Designing a nanobody against an HPt domain-containing protein

The target is an HPt domain-containing protein from Rhodospirillales.

Target sequence: MPQPPPSPSEPPPANATPCDREILDMEPMLRNFGGPGPTVTMLYALFLENADELSRVLNERLALGDLDGVRLAAHSAAGAARTAGAGRVADLFGSVEEAALRGDAAVMRRDAAALDRALADVKILIARI

Starting nanobody, numbered sequentially along the chain: EVQLVESGGGLVQAGGSLRLFCAASGFTVNKYVMAWLRQAPGKRREWVALITASGSKSYADSVKDRFTISRDNAKNTVSLQMNSLKPEDTAIYFCARLQYLQFDLWGQGTQVTVSS

A model of the two together, with the target as the first chain:
Amino acid sequence: MPQPPPSPSEPPPANATPCDREILDMEPMLRNFGGPGPTVTMLYALFLENADELSRVLNERLALGDLDGVRLAAHSAAGAARTAGAGRVADLFGSVEEAALRGDAAVMRRDAAALDRALADVKILIARI
Amino acid sequence: EVQLVESGGGLVQAGGSLRLFCAASGFTVNKYVMAWLRQAPGKRREWVALITASGSKSYADSVKDRFTISRDNAKNTVSLQMNSLKPEDTAIYFCARLQYLQFDLWGQGTQVTVSS
Repeated sequence: MPQPPPSPSEPPPANATPCDREILDMEPMLRNFGGPGPTVTMLYALFLENADELSRVLNERLALGDLDGVRLAAHSAAGAARTAGAGRVADLFGSVEEAALRGDAAVMRRDAAALDRALADVKILIARI
Repeated sequence: EVQLVESGGGLVQAGGSLRLFCAASGFTVNKYVMAWLRQAPGKRREWVALITASGSKSYADSVKDRFTISRDNAKNTVSLQMNSLKPEDTAIYFCARLQYLQFDLWGQGTQVTVSS
């Protein structure tokens, strides 16, 4: 007998809106650690601290015209943001990385400028847990 | 290749002390966030302490002021000094490396049992 196809028998997590999930999808982190608690709080604090630092490094390198420095900072931050479930932040860092690879200064500046608000939105959602 | 090996676990009376060691091979501990976690029977694995590449230290509230994480760069080890031990500290203790918000390398763990 063939295996039945996967069914959508389990609803998505009940405590997040679609907009909130674009900002921060907490479900994988909460599932991995069995809900909110000291480990999840510590991991998000480390994420925010690292993302803030990489944003500062990225903007410094952009001001110096160091495109490889921009690319490396953006690459590292995008990876961490994906793992944290911060999709909007990850997309911005990914866009900056891609723009640095092709030398697109307008996109680099636009999307680097958007990072502060995107990170602030993540901080708001983390504060609710 | 890359690995972490914990040691120093054992049986200790409440109020006693124990020191855990974590030896790393295949990478340099001062380049990463290194952490201790523990898992008691029937409970989820929980963070206990960490040390960053820069040397900053953080502790879970339940162990603050009783446990101290340290790093010896010459020996490429991380240690956890555990003082004033309580029965609720009984668990398997794991050393782990943190990268990109994931514990991507774990030791096999060392048992700590605190008796009344």

Every structure and binding outcome here comes from prediction rather than measurement.

The first variant carries A53S in the binder's CDR2, a substitution predicted to be detrimental to binding. A53 has no stable contact with the target in the starting design, and the serine variant cannot be placed on the target reliably, so contacts do not explain the loss. The starting design remains the reference, the best design so far.

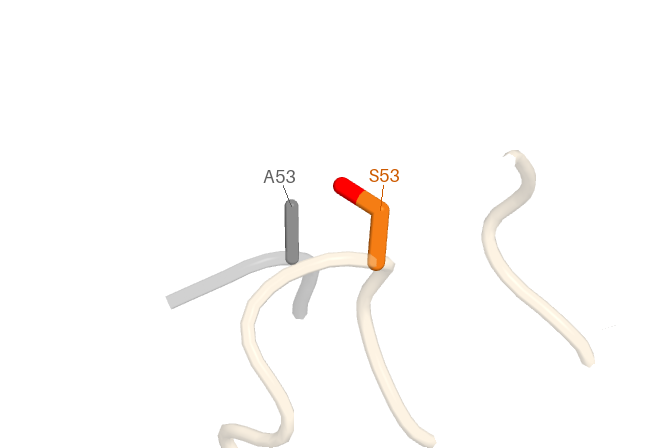
Close-up of A53S, with the old side chain in gray and the new in orange; target residues, blue when shown, are too distant to appear. The close-ups each come from a single predicted structure, whose polar contacts are dashed; a bond that most other predictions lack is treated as absent in the text.

After S54D, also in CDR2, the binder is predicted to hold the target far more tightly than the reference does. Neither serine nor aspartate makes a lasting contact here, but the binder shifts its position. Its W47 moves from target M42 to F33, its T52 replaces L50 against target M42, and its S58 gains a hydrogen bond to target T39. Binder R44 gives up a hydrogen bond to the backbone of target G34. The benefit therefore appears to be indirect, arising from the new arrangement. S54D is carried forward.

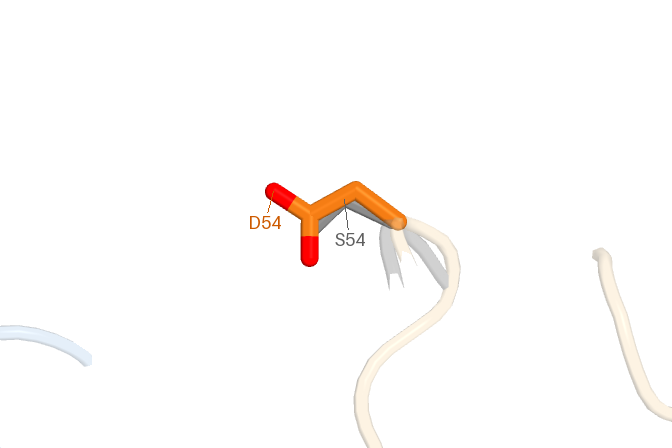
S54D, with the old binder superimposed on the new pose and no target residue near enough to draw.

Carrying F103D in CDR3, the binder is greatly impaired in predicted binding relative to the reference. F103 rests against target F33, whereas the aspartate variant has no dependable binding pose. Exchanging an aromatic ring for a short, charged side chain probably removes useful hydrophobic packing and leaves a group that is costly to bury.

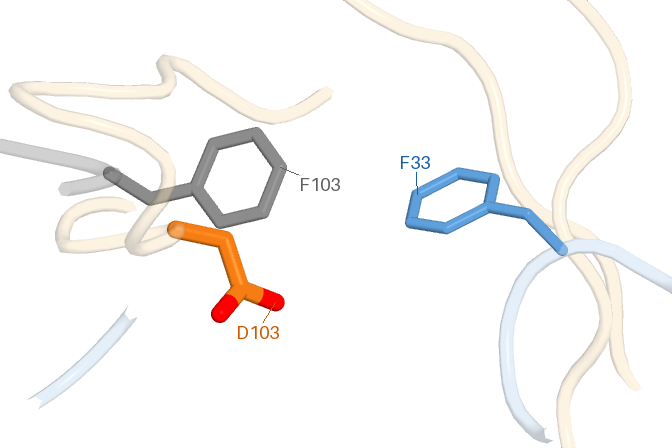
F103D beside target F33.

For binding to the target, A53K is predicted to be neutral. Where alanine has no regular partner, the longer lysine just grazes target E49. Their charges are opposite, but so marginal an encounter may be worth little in competition with water. The reference keeps A53.

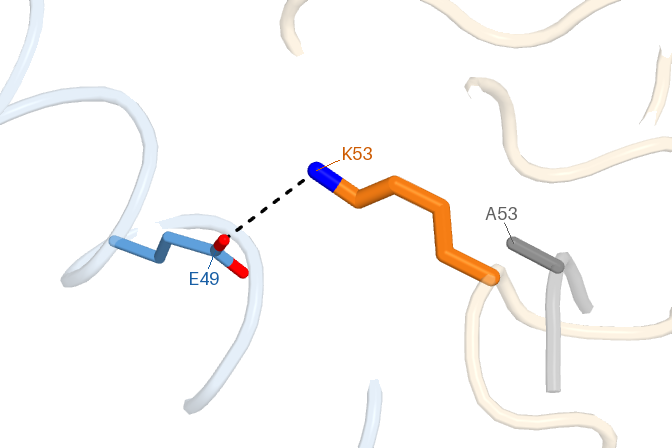
A53K beside target E49.

After K57T in CDR2, the binder is expected to hold the target about as tightly as the reference does. Neither side chain engages the target consistently, which may be why losing both length and positive charge matters so little. The substitution is not retained.

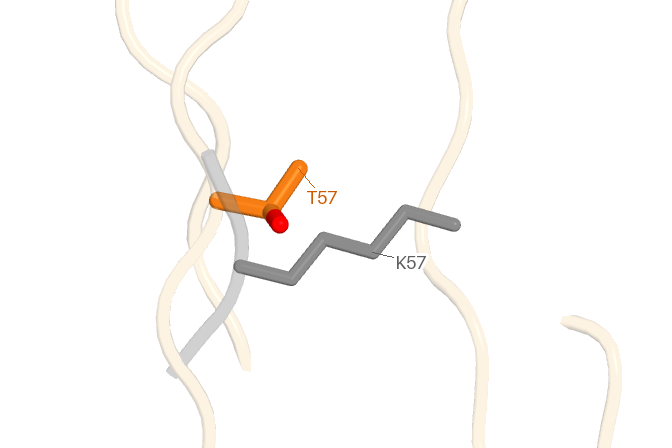
K57T, with no target residue close enough to show.

With L101V in CDR3, modelled binding is impaired relative to the reference. L101 lies against target M29, L46, F47, T83 and A84, a largely hydrophobic group of helical residues, and its backbone forms a hydrogen bond to T83. Valine keeps M29 and A84 and adds target Y44, but loses the rest. The neighboring binder residue Y100 also leaves target L54 and S76 for A80. Valine's shorter, differently branched side chain seems to fit less well and to unsettle the loop.

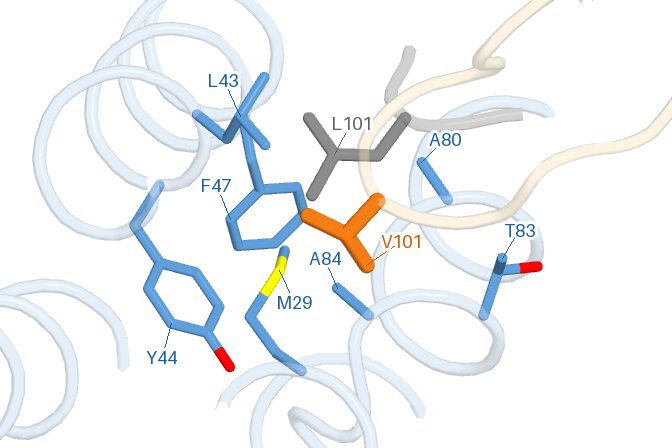
L101V among target M29, L43, Y44, F47, A80, T83 and A84.

L101I is predicted to be strongly detrimental to binding. Of leucine's target partners, isoleucine retains only M29 and A84, and the backbone hydrogen bond disappears. Binder Y100 trades target N50, L54 and S76 for A80 and T83. Isoleucine matches leucine in size but, like valine, branches next to the backbone, suggesting that this site selects for shape as well as hydrophobicity. L101 stays.

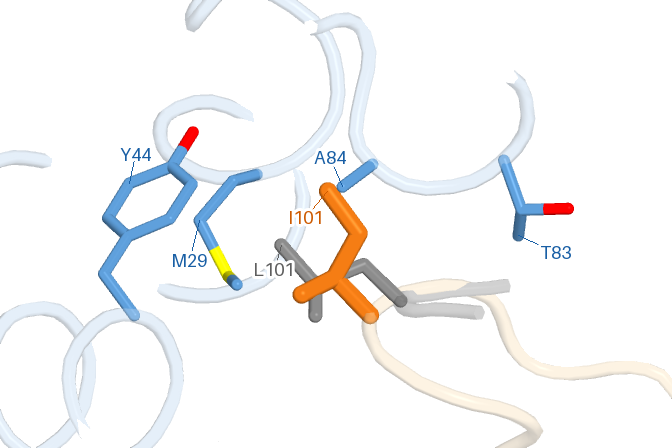
L101I near target M29, Y44, T83 and A84, with the old binder overlaid on the new pose.

After S58R in CDR2, the binder's computed hold on the target is far looser than that of the reference. Serine touches target T39 and forms a hydrogen bond to it, while arginine reaches target L46 and makes a salt bridge with E49. The pose shifts, separating binder W47, T52 and Y100 from target F33, M42 and N50, respectively, and restoring some contacts of the starting design. The salt bridge apparently cannot repay the cost of accommodating so long a side chain.

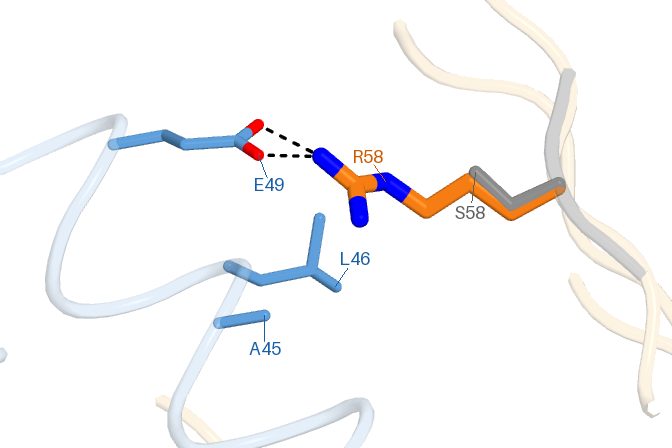
S58R near target A45, L46 and E49, with the old binder overlaid on the new pose.

Carrying L50F in CDR2, the binder is essentially unchanged in predicted binding. Leucine contacts target F33, and phenylalanine extends this to T39, M42 and L43. The wider contact brings no evident advantage, for reasons the contacts alone do not reveal, and the reference keeps L50.

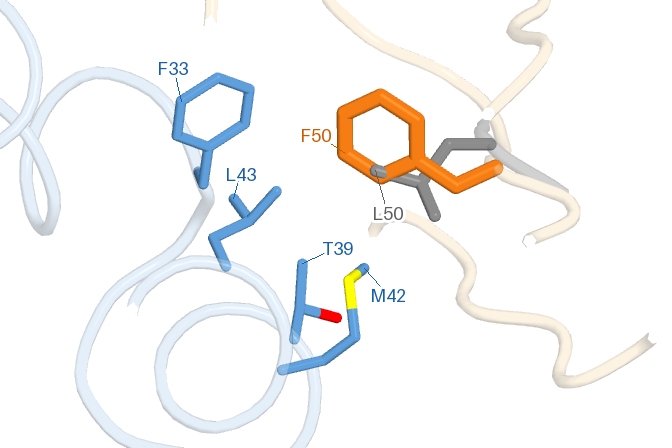
L50F among target F33, T39, M42 and L43.

For binding to the target, L98M in CDR3 is predicted to be beneficial. Leucine only brushes target L43, whereas methionine settles against both L43 and F33. Nearby, binder L101 exchanges target A84 for A80. The flexible, unbranched methionine plausibly reaches a hydrophobic surface that leucine covers poorly. L98M joins S54D in the reference.

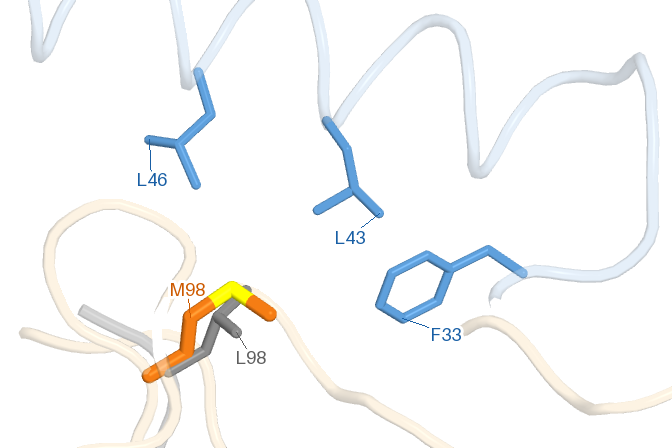
L98M beside target F33, L43 and L46.

After Y100Q in CDR3, the binder is expected to hold the target more loosely than this new reference does. Tyrosine spans target N50, L54 and S76, but glutamine sits against A80 and T83. Binder L101 loses its packing with target L46, A80 and T83, although binder V33 and L50 gain contacts. The tyrosine may thus both cover its own patch and help position its neighbor.

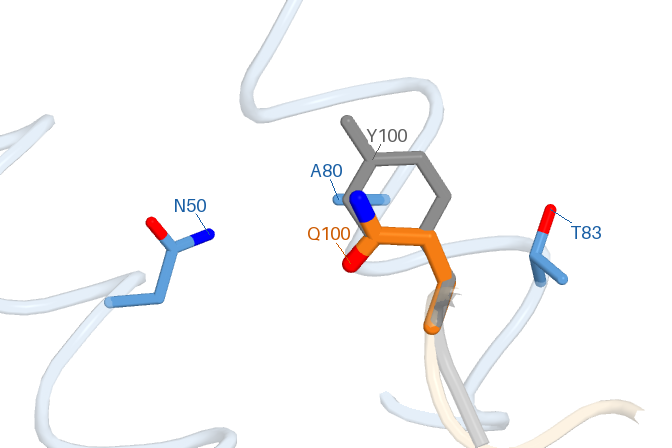
Y100Q near target N50, A80 and T83, with the old binder superimposed on the new pose.

Carrying L101Y, the binder is severely impaired in modelled binding. Tyrosine retains target L46 and F47, forms hydrogen bonds to their backbones and touches M29 and A84, but gives up A80 and T83. Binder Y100 moves onto those last two residues, abandoning target N50, L54 and S76. As with valine and isoleucine, replacing leucine displaces Y100, and the new hydrogen bonds seem unable to compensate.

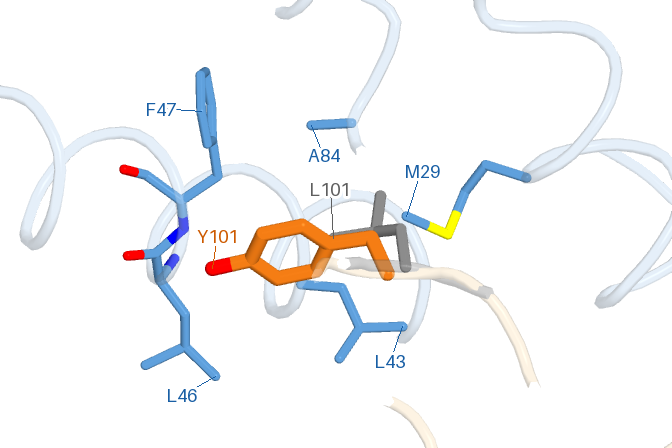
L101Y among target M29, L43, L46, F47 and A84, with the old binder overlaid on the new pose.

Y100F is predicted to be detrimental to binding. Phenylalanine preserves the contacts with target N50, L54 and S76, while binder L101 loses target A80. Since only a hydroxyl group is removed, that group presumably helps on this partly polar surface, although the contacts show no hydrogen bond that would explain its role.

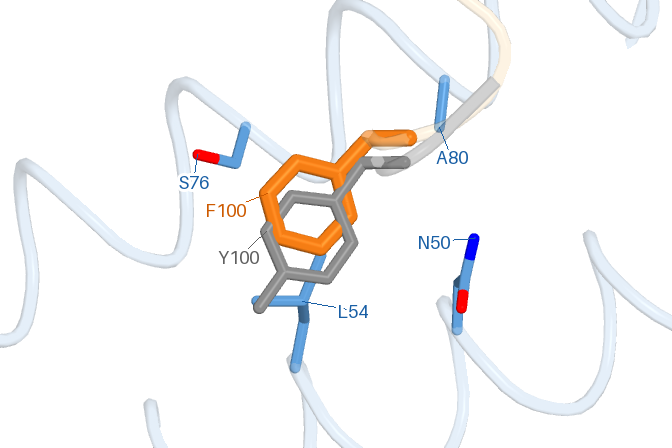
Y100F beside target N50, L54, S76 and A80.

After Y100V, the binder's predicted grip is looser than that of the reference. Like glutamine, valine meets target A80 and T83 instead of N50, L54 and S76. Binder L101 slides from target L46, A80 and T83 to L43 and Y44. A small hydrophobic side chain probably lacks the reach to stand in for tyrosine, and Y100 is kept.

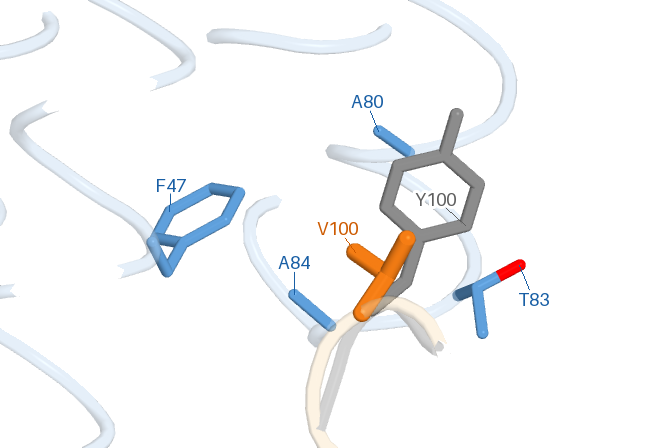
Y100V near target F47, A80, T83 and A84, with the old binder superimposed on the new pose.

Carrying S58G, the binder is improved in predicted binding relative to the reference. Glycine gives up the hydrogen bond to target T39 and scarcely meets that residue. However, binder L50 now reaches target T39 and L43, and binder S56 reaches target M42. Removing the side chain may let CDR2 settle closer, a reading consistent with the result for bulky arginine. S58G is carried forward.

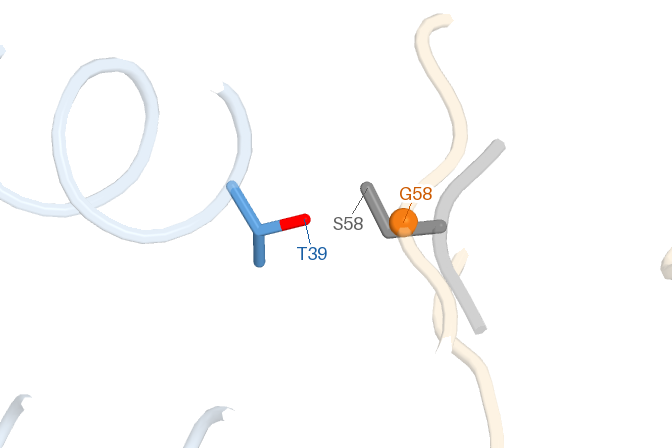
S58G beside target T39.

For binding to the target, S56Y in CDR2 is computed to be neutral. Tyrosine keeps serine's contact with target M42 and adds packing and hydrogen bonds to T39, including its backbone. Meanwhile, binder R44 comes close to target R31, and repulsion between these positive charges could offset the gains. The reference keeps S56.

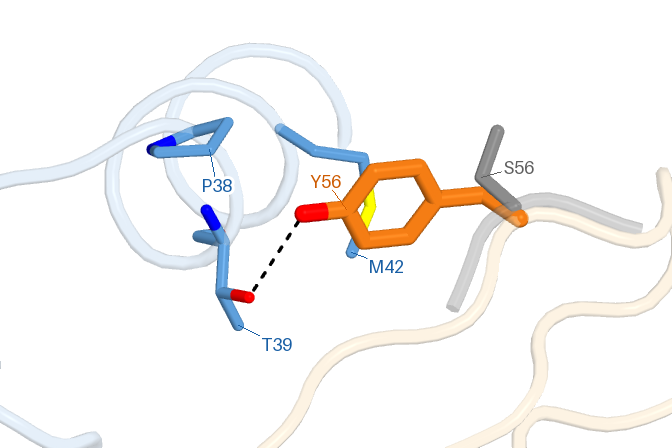
S56Y beside target P38, T39 and M42.

After Y100H, the binder is predicted to hold the target much more loosely than the reference does. Histidine retains target S76 and gains A80, but loses N50 and L54. Binder L101 gains target A84 while losing L46 and its backbone hydrogen bond to T83. The smaller, more polar ring appears unable to span the patch or support the loop as tyrosine does.

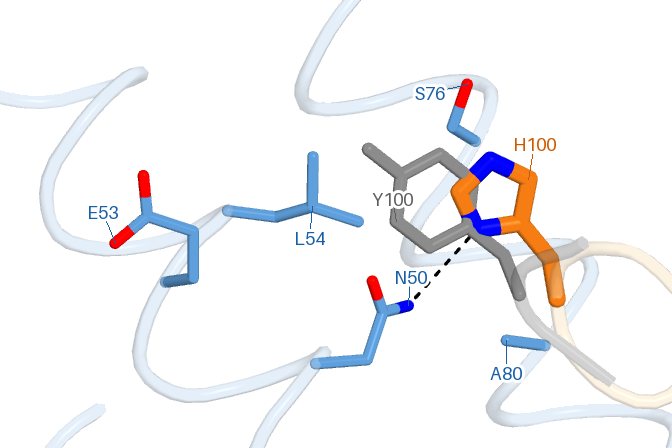
Y100H among target N50, E53, L54, S76 and A80.

The best design overall is S54D+S58G+L98M, which has a confidently modelled interface and is predicted to bind far better than the starting nanobody.

Final sequence: EVQLVESGGGLVQAGGSLRLFCAASGFTVNKYVMAWLRQAPGKRREWVALITADGSKGYADSVKDRFTISRDNAKNTVSLQMNSLKPEDTAIYFCARMQYLQFDLWGQGTQVTVSS

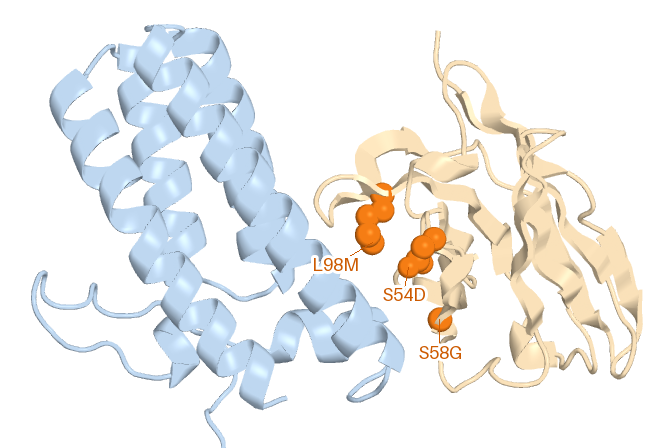
The final complex, with the target in pale blue, the binder in pale orange and the side chains changed by S54D+S58G+L98M as orange spheres.

Against this target, the predictions favor a CDR3 closely fitted to the helical surface. Binder position 101 calls for leucine, lying against target M29, L46, F47, A80 and T83 with a backbone hydrogen bond to T83. Binder position 100 calls for tyrosine across target N50, L54 and S76, while binder Q102 rests on target G79. Target F33 gathers a hydrophobic cluster of binder W47, L50, M98 and F103, in which methionine is preferred to leucine at 98 and either leucine or phenylalanine serves at 50.

In CDR2, the predictions favor aspartate at 54, apparently for its effect on the pose, and glycine at 58, with T52 and S56 meeting target M42. They give no reward for lysine at binder position 53, tyrosine at 56 or threonine at 57. They argue against serine at 53, arginine at 58, aspartate at 103 and every tested replacement of Y100 or L101. An added hydrogen bond or salt bridge is not expected to help when it comes at the expense of the packing that carries this interface.